Design review of a nanobody against NuoE

The target was bacterial NADH-quinone oxidoreductase subunit NuoE.

Target sequence: MSEAVETKVEEKEIDLAGANEILDHYEDMPGALMPVLQAIQEHYGYIPEPTVHLAAERLNVYTSQIFGVLTFYAQFHLEPRGKYIIRVCKGTACHVRGANRIGDTIKERLGVGHAETTEDLKFTAEYVACIGACGMAPVIMVNDATYGSLTVQKMNEVIDKYVSMD

Starting nanobody, numbered sequentially along the chain: QVQLQESGGGLVQAGGSLRLSCAASGRIDDLDTMGWFRQAPGTEREFVAAILVSSGRTYYADSVKGRFTISIDKAKNTVYLQMNSLKPEDTAVYYCAALELISKSSAENYWGQGTQVTVSS

Predicted complex (target, then binder):
């Protein structure tokens, strides 16, 4: 009775020591669920499913309550994220100025669309409504770095830079 | 700007099956997560199931795991909930929900108006 887990390639055992320390700190606090989930994500970079079950047990709450929070609050991520988060503006101004071609370039070069992460966990692509730099459209961010006035050629140059980095 | 419309609810005997549908206006690819919640009279709305639009990975409340299946048809902008082996305690209004990223740290939630599921013993 284990066929569901056999199909998950590259799934690692999660070290629960960090989650246990977080729970040691918060478990007696009223309303502990939100602080616990925020700390878990800060520690692991996302919310590993084993930590959901651990938190449910130790906080004496149903996993449905935890998943309700995780799916309702978008700052929580249920899957691992890439080292470099490429954020592409999908707002109307950026769309008119060719953000689609920039996104197509990312998909062609890295094999990822919106909310997808490369297998080596190096890149995650995200399309967002606003980056706050529409005057530089087409614009992306890679983590905290902004790249504006992009052409397909310039987008490839940015990708080459990060592909060469560890 | 995303509107969600549920359908497929109804009355069914215990042990029976229903399939709920949630049609989304606009492109479903702009959404990060879609899912189902339910609410019985006198209770809080509770999570039932979710699917990550990009990866197709699914999550279920323990109470429905093995009986309910969430799936997505991106061509139709529609999410489904197949509910098998229904029990009287599954009786509730079922709500479709969706999540869209707005910025690096913010998102918008969308909710349907609900569809009633009643399971008689």
């Amino acid at each position: 009775m284990s066929e569901a887990v056999e199909t998950k390639v590259e799934e690692k055992e999660i070290d629960l020591a960090g989650a246990n320390e977080i729970l040691d700190h918060y478990e007696d606090m009223p309303g502990a669920l939100m602080p616990v989930l925020q700390a878990i994500q800060e520690h692991y970079g996302y919310i590993p499913e084993p930590t959901v079950h651990l938190a449910a047990e130790r906080l004496n709450v149903y996993t449905s309550q935890i998943f309700g929070v995780l799916t309702f609050y978008a700052q929580f991520h249920l899957e691992p994220r890439g080292k470099y988060i490429i954020r592409v503006c999908k707002g109307t101004a950026c769309h008119v100025r060719g953000a689609n071609r920039i996104g197509d370039t990312i998909k062609e070069r890295l094999g990822v669309g919106h909310a997808e992460t490369t297998e080596d966990l190096k890149f995650t692509a995200e399309y967002v409504a606003c980056i706050g730099a529409c005057g530089m459209a087409p614009v992306i961010m890679v983590n905290d770095a902004t790249y504006g006035s992009l052409t397909v050629q310039k987008m490839n140059e940015v990708i080459d830079k990060y592909v060469s980095m560890d | 700007q995303v509107q969600l419309q549920e359908s497929g609810g109804g009355l069914v005997q215990a042990g029976g099956s229903l399939r709920l549908s949630c049609a989304a206006s606009g492109r479903i690819d702009d959404l990060d997560t879609m899912g189902w919640f339910r609410q019985a009279p006198g209770t809080e709305r509770e999570f039932v199931a979710a699917i990550l639009v990009s990866s197709g990975r699914t999550y279920y409340a323990d109470s429905v795991k093995g009986r309910f299946t969430i799936s997505i048809d991106k061509a139709k902008n529609t999410v489904y909930l197949q509910m098998n082996s229904l029990k009287p305690e599954d009786t509730a209004v079922y709500y479709c929900a969706a999540l869209e990223l707005i910025s690096k740290s913010s998102a918008e939630n969308y909710w349907g108006q609900g569809t009633q599921v009643t399971v008689s013993s």

Every structure and every change in binding described here was predicted by computation, and none was measured.

Asn109Val was worth a look, because it was predicted to impair binding severely relative to the starting design. Asn109, in the binder's CDR3, had only grazed the target's Phe72, yet with valine there the nanobody could not be placed reliably on the target. So faint a contact did not explain so large a loss, although valine lacks asparagine's hydrogen-bonding amide and its branched side chain may have suited the loop poorly. The starting design remained the incumbent.

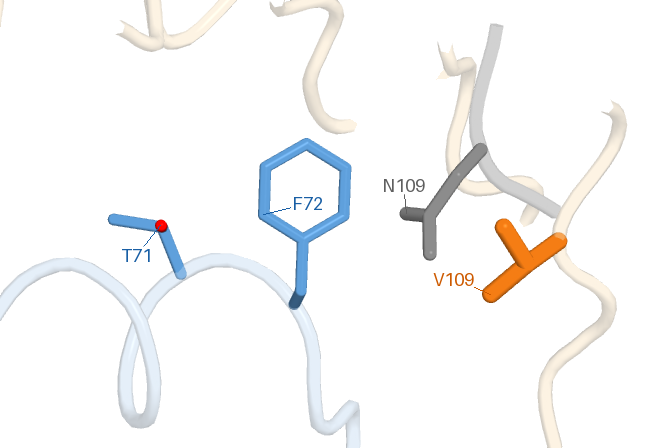
Asn109Val, with the old side chain in gray, the new one in orange and the target's Thr71 and Phe72 in blue. These views use one predicted model apiece and draw its polar contacts as dashes; the text goes by what most predictions agree on, which may be fewer bonds.

For Arg57Tyr, the predicted outcome was a large loss of affinity. Arg57, in CDR2, had formed a salt bridge with the target's Glu49 and rested against its Glu79. Tyrosine offered bulk and a hydroxyl group but no positive charge to complement these acidic residues, which may be why no convincing complex emerged. Arginine was kept.

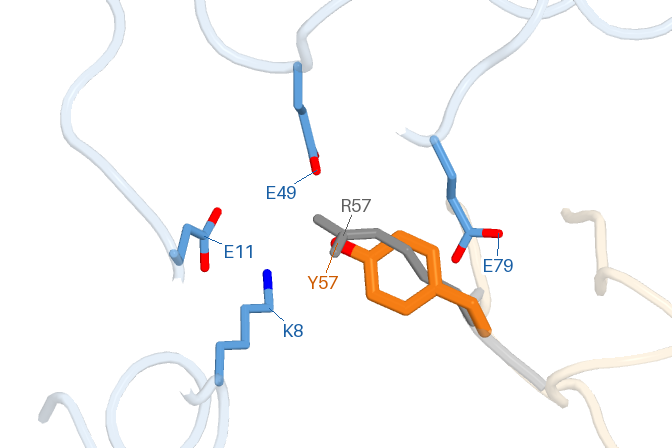
Arg57Tyr laid onto the earlier design's pose, with the target's Lys8, Glu11, Glu49 and Glu79.

On Arg57Gln, the computed call was far worse than the incumbent. Glutamine is flexible and can donate hydrogen bonds, but it cannot replace a salt bridge to the target's Glu49, and the variant had no dependable binding mode. Polarity alone did not appear to be enough at this position, and the mutation was dropped.

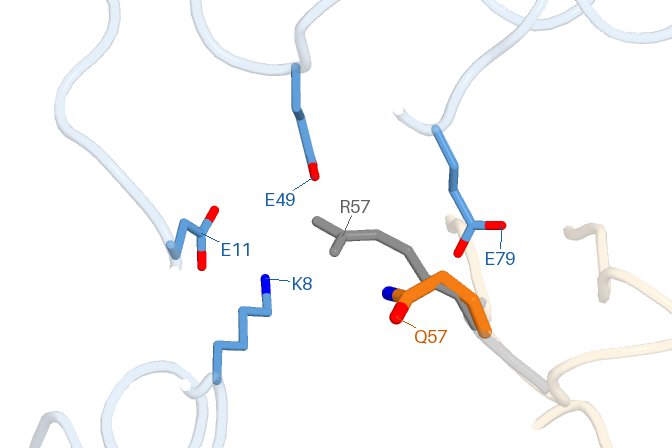
Arg57Gln superimposed on the earlier design's pose, near the target's Glu49 and Glu79.

Owing to Arg57Met, the modelled complex weakened greatly. Methionine resembles the long nonpolar stem of arginine and might have lain against the target's Glu79, but again the binder's placement was uncertain, and the incumbent stood. Aromatic, polar and hydrophobic replacements had now failed alike, suggesting that the positive charge facing the target's Glu49 was what they all lacked.

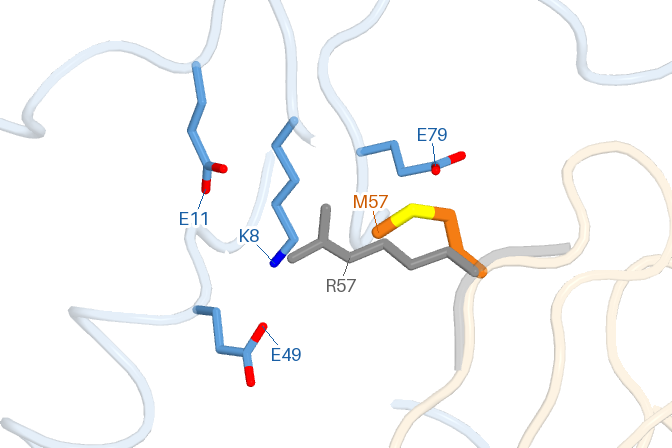
Arg57Met overlaid on the earlier design's pose, with the target's Lys8, Glu11, Glu49 and Glu79.

Summed up in a word, the prediction for Asp29Glu was better. This CDR1 residue kept its negative charge and grew by a methylene group, and it only brushed the target's His114 both before and after. The gains appeared elsewhere: the binder's Thr33 acquired a hydrogen bond to the backbone of the target's Thr71, and the binder's Arg57 added a salt bridge to the target's Glu10. The benefit may therefore have come from a small adjustment in how the nanobody sat. The variant became the incumbent.

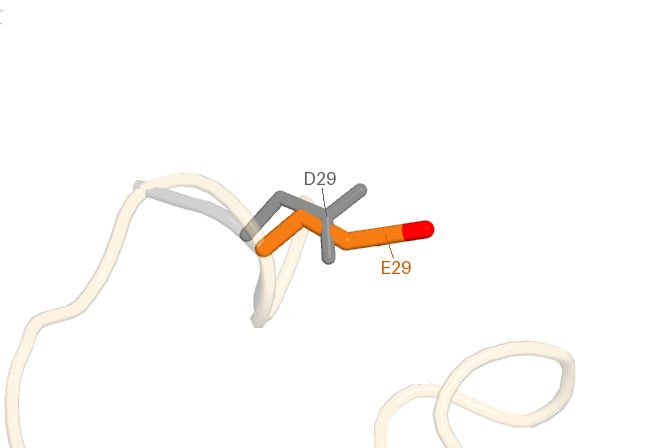
Asp29Glu, with no target residue close enough to be drawn.

Predicted binding of the target deteriorated after Asn109Tyr. In the incumbent, Asn109 hydrogen-bonded to the backbone of the target's Phe72. Tyrosine preserved that bond, added another to the backbone of the target's Ala74 and packed against Phe72, so the contacts did not account for the decline. Taken with the valine result, it hinted that the position preferred a small polar side chain, and asparagine stayed.

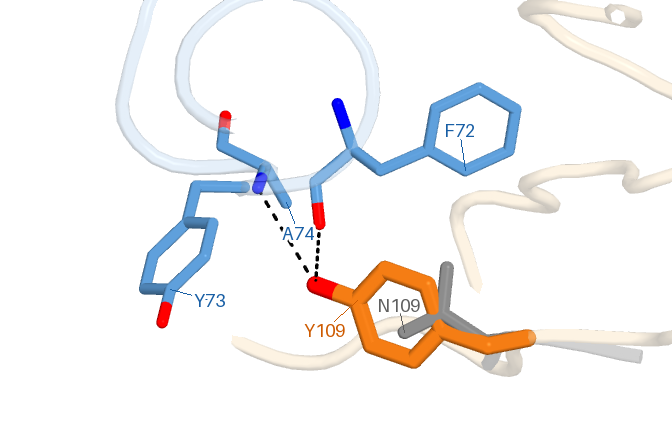
Asn109Tyr beside the target's Phe72, Tyr73 and Ala74.

Leu31Gly deserved a look, because it sharply impaired modelled binding. Leu31, in CDR1, had made only marginal contact with the target's His114, but the glycine variant yielded no trustworthy arrangement of the two proteins. Glycine removes a hydrophobic side chain and loosens the backbone, so leucine may have served mainly to hold the loop in shape. The incumbent was unchanged.

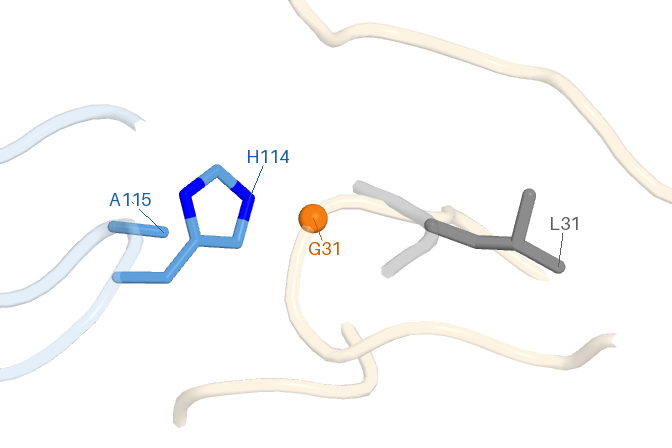
Leu31Gly with the target's His114 and Ala115.

For Thr33Val, the predicted outcome was a loss of affinity. Thr33, in CDR1, had hydrogen-bonded to the backbone of the target's Thr71 while packing against both that residue and the neighbouring Phe72. Valine has nearly the same shape, with a methyl in place of the hydroxyl, and it retained only the packing against Thr71. The binder's Leu99 also lost touch with the target's Ala74, and a new salt bridge from the binder's Lys65 to the target's Glu49 did not compensate. The hydroxyl probably helped seat the loop against the target's helix, and threonine was retained.

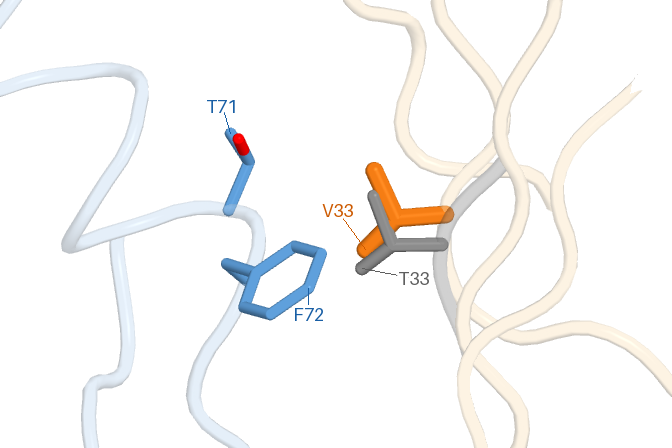
Thr33Val next to the target's Thr71 and Phe72.

On Ile102Trp, the computed call was worse. Ile102, in CDR3, had lain against the target's Ala129 and formed backbone-to-backbone hydrogen bonds with Ala129 and Cys130. Tryptophan kept the packing and the bond to Cys130 but lost the bond to Ala129. Farther away, the binder's Thr33 lost its bond to the target's Thr71, and the binder's Leu99 left the target's Ala74. The bulky indole may have pushed the loop out of position, a way in which a side chain can disturb bonds made by the main chain. The mutation was not carried forward.

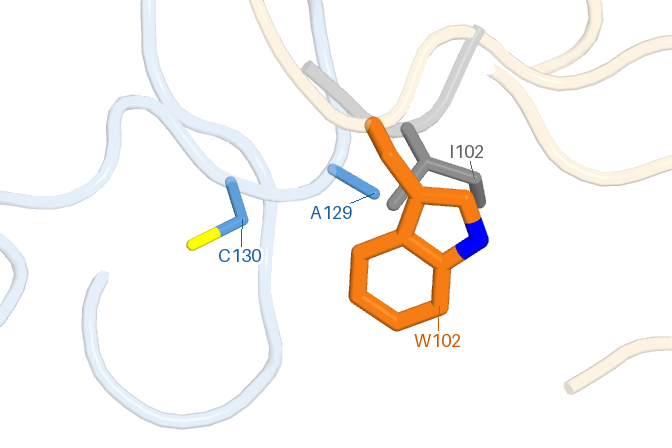
Ile102Trp with the target's Ala129 and Cys130.

Owing to Glu100Ala, the predicted complex became much weaker. Glu100, in CDR3, had formed a salt bridge with the target's Lys90. Alanine has neither the charge nor the reach for that pairing, and the variant could not be positioned with any confidence. The incumbent kept its glutamate.

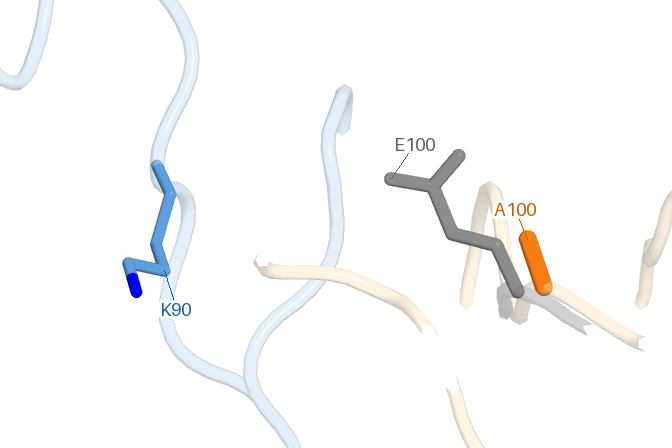
Glu100Ala and the target's Lys90.

In a word, the prediction for Glu100Ser was worse, and by a wide margin. Serine supplied a hydroxyl where alanine had none, but it was still short and uncharged, and no reliable complex resulted. Both replacements were consistent with this incumbent depending on a carboxylate that reached the target's Lys90. Glu100 again stayed.

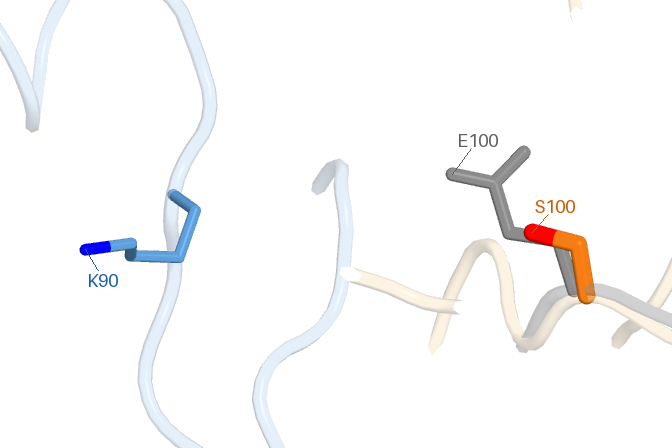
Glu100Ser and the target's Lys90.

Predicted binding remained comparable after Leu31Phe. Like leucine, phenylalanine scarcely reached the target's His114, and the salt bridge between the binder's Arg57 and the target's Glu10 disappeared at no evident cost. Set beside the glycine result, this suggested that position 31 needed hydrophobic bulk to support the loop, with some latitude in shape. The incumbent kept leucine.

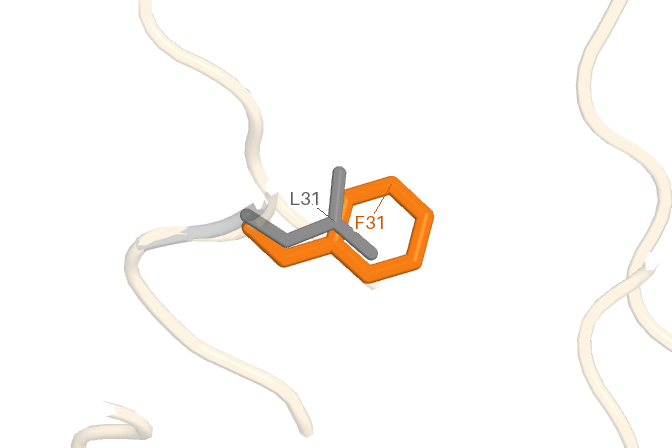
Leu31Phe, with no target residue near enough to be shown.

Asp30Thr was worth a look, because it improved predicted binding. Asp30, in CDR1, had hydrogen-bonded through its backbone to the target's Lys90, whereas threonine packed against the target's strand residues Tyr127 and Val128. The contacts around it changed too: the binder's Arg27 met the target's Ala129, its Glu29 formed a salt bridge with the target's Lys90, and its Leu31 backbone bonded to the target's His114. In exchange, the binder's Asp32, Arg57 and Leu99 lost their respective contacts with the target's His114, Glu10 and Ala74. An uncharged side chain bearing a methyl group probably suited this largely nonpolar patch better than a carboxylate. The variant, carrying Asp29Glu/Asp30Thr, became the incumbent.

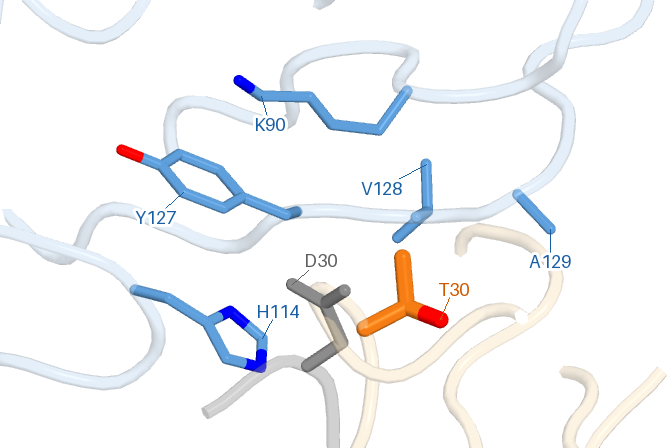
Asp30Thr among the target's Lys90, His114, Tyr127, Val128 and Ala129.

For Ser54Gly, the predicted outcome was a gain of affinity. In the incumbent, this CDR2 serine hydrogen-bonded to the backbone of the target's His114. Glycine gave up that bond and merely skirted the target's His114, Ala115 and Glu116, while the binder's Ile102 regained packing against the target's Ala129. The local contacts did not explain the gain, though a smaller, more flexible residue may have let the loops settle more comfortably. Gly54 joined the incumbent.

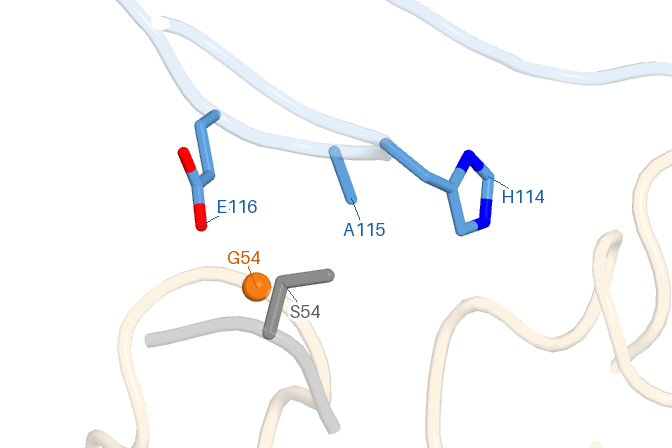
Ser54Gly alongside the target's His114, Ala115 and Glu116.

On Asp32Arg, the computed call was better. Asp32, in CDR1, had come to lie near the target's Glu126, placing negative charges close together. Arginine removed that pairing and hydrogen-bonded to the backbone of the target's Leu70, Thr71 and Phe76, around the end of a helix where exposed carbonyls would be expected to welcome a guanidinium group. The binder's Thr33 also recovered its hydrogen bond to the backbone of the target's Thr71, although the binder's Phe47 no longer packed against that residue. Relief of repulsion and the new bonds may both have contributed, and this variant could not separate them. It became the incumbent.

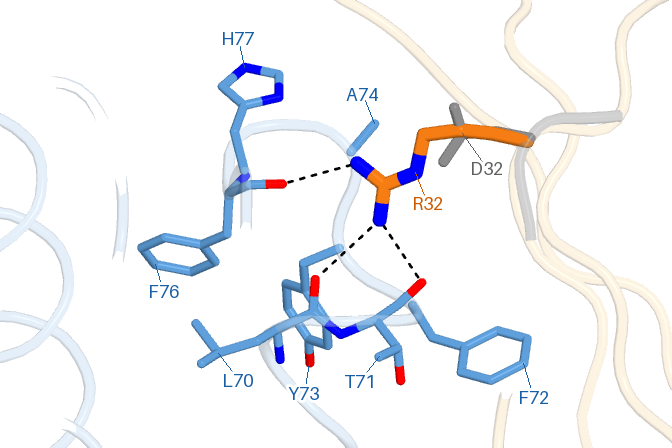
Asp32Arg with target residues including Leu70, Thr71, Phe72 and Phe76.

Owing to Leu99Phe, the modelled complex weakened. Leu99, in CDR3, lay against the target's Phe72 and Ala74 in the incumbent, and phenylalanine kept those contacts while also reaching the target's Thr71. However, the binder's Arg32 lost its bonds to the backbone of the target's Leu70 and Thr71, and the binder's Arg27 came away from the target's Ala129. A hydrogen bond from the binder's Tyr59 to the backbone of the target's Leu78, and a salt bridge from the binder's Lys65 to the target's Glu49, did not make up the difference. The larger ring probably crowded the space that Arg32 used, and leucine was kept.

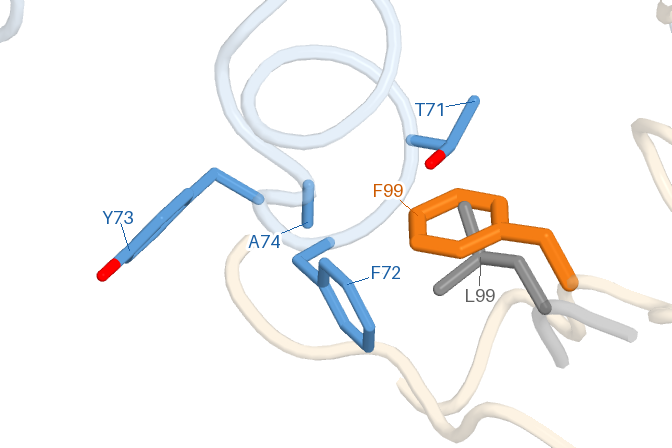
Leu99Phe beside the target's Thr71, Phe72, Tyr73 and Ala74.

The best design overall carried Asp29Glu/Asp30Thr/Asp32Arg/Ser54Gly. It was predicted to bind far better than the starting nanobody, and its interface was modelled with confidence.

Final sequence: QVQLQESGGGLVQAGGSLRLSCAASGRIETLRTMGWFRQAPGTEREFVAAILVGSGRTYYADSVKGRFTISIDKAKNTVYLQMNSLKPEDTAVYYCAALELISKSSAENYWGQGTQVTVSS

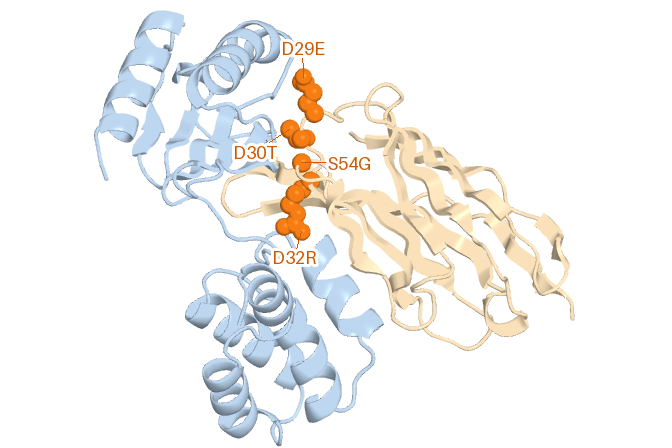
The whole final complex, with the target in pale blue, the binder in pale orange and the side chains that differ from the start as orange spheres.

The predictions favored a binder that covered the target's helix from Thr63 to Phe72 with nonpolar side chains and hydrogen-bonded to the backbone at its end. The binder's Phe37, Phe47, Ala50 and Tyr59, none of which was varied, supplied much of that cover together with Leu99. The bonds came from a long cationic donor at 32, a hydroxyl at 33 and a small amide at 109. Along the target's Tyr127 to Cys130, the predictions favored uncharged threonine at binder position 30 and isoleucine at 102, with the CDR3 backbone paired to the target's. They also favored hydrophobic bulk at 31 and glycine at 54, though neither side chain position made much direct contact.

Among charges, the predictions favored arginine at binder position 57, facing the target's Glu49, and glutamates at 29 and 100. Glu29 held the salt bridge to the target's Lys90 in the final design, and Glu100 was tested only while it had that role. The changes to avoid were neutralizing 57 or 100, leaving an acid at 32 near the target's Glu126, stripping the side chain from 31 or the polar group from 33 or 109, and putting large aromatics at 99, 102 or 109, where predicted binding fell even when the new ring added contacts of its own.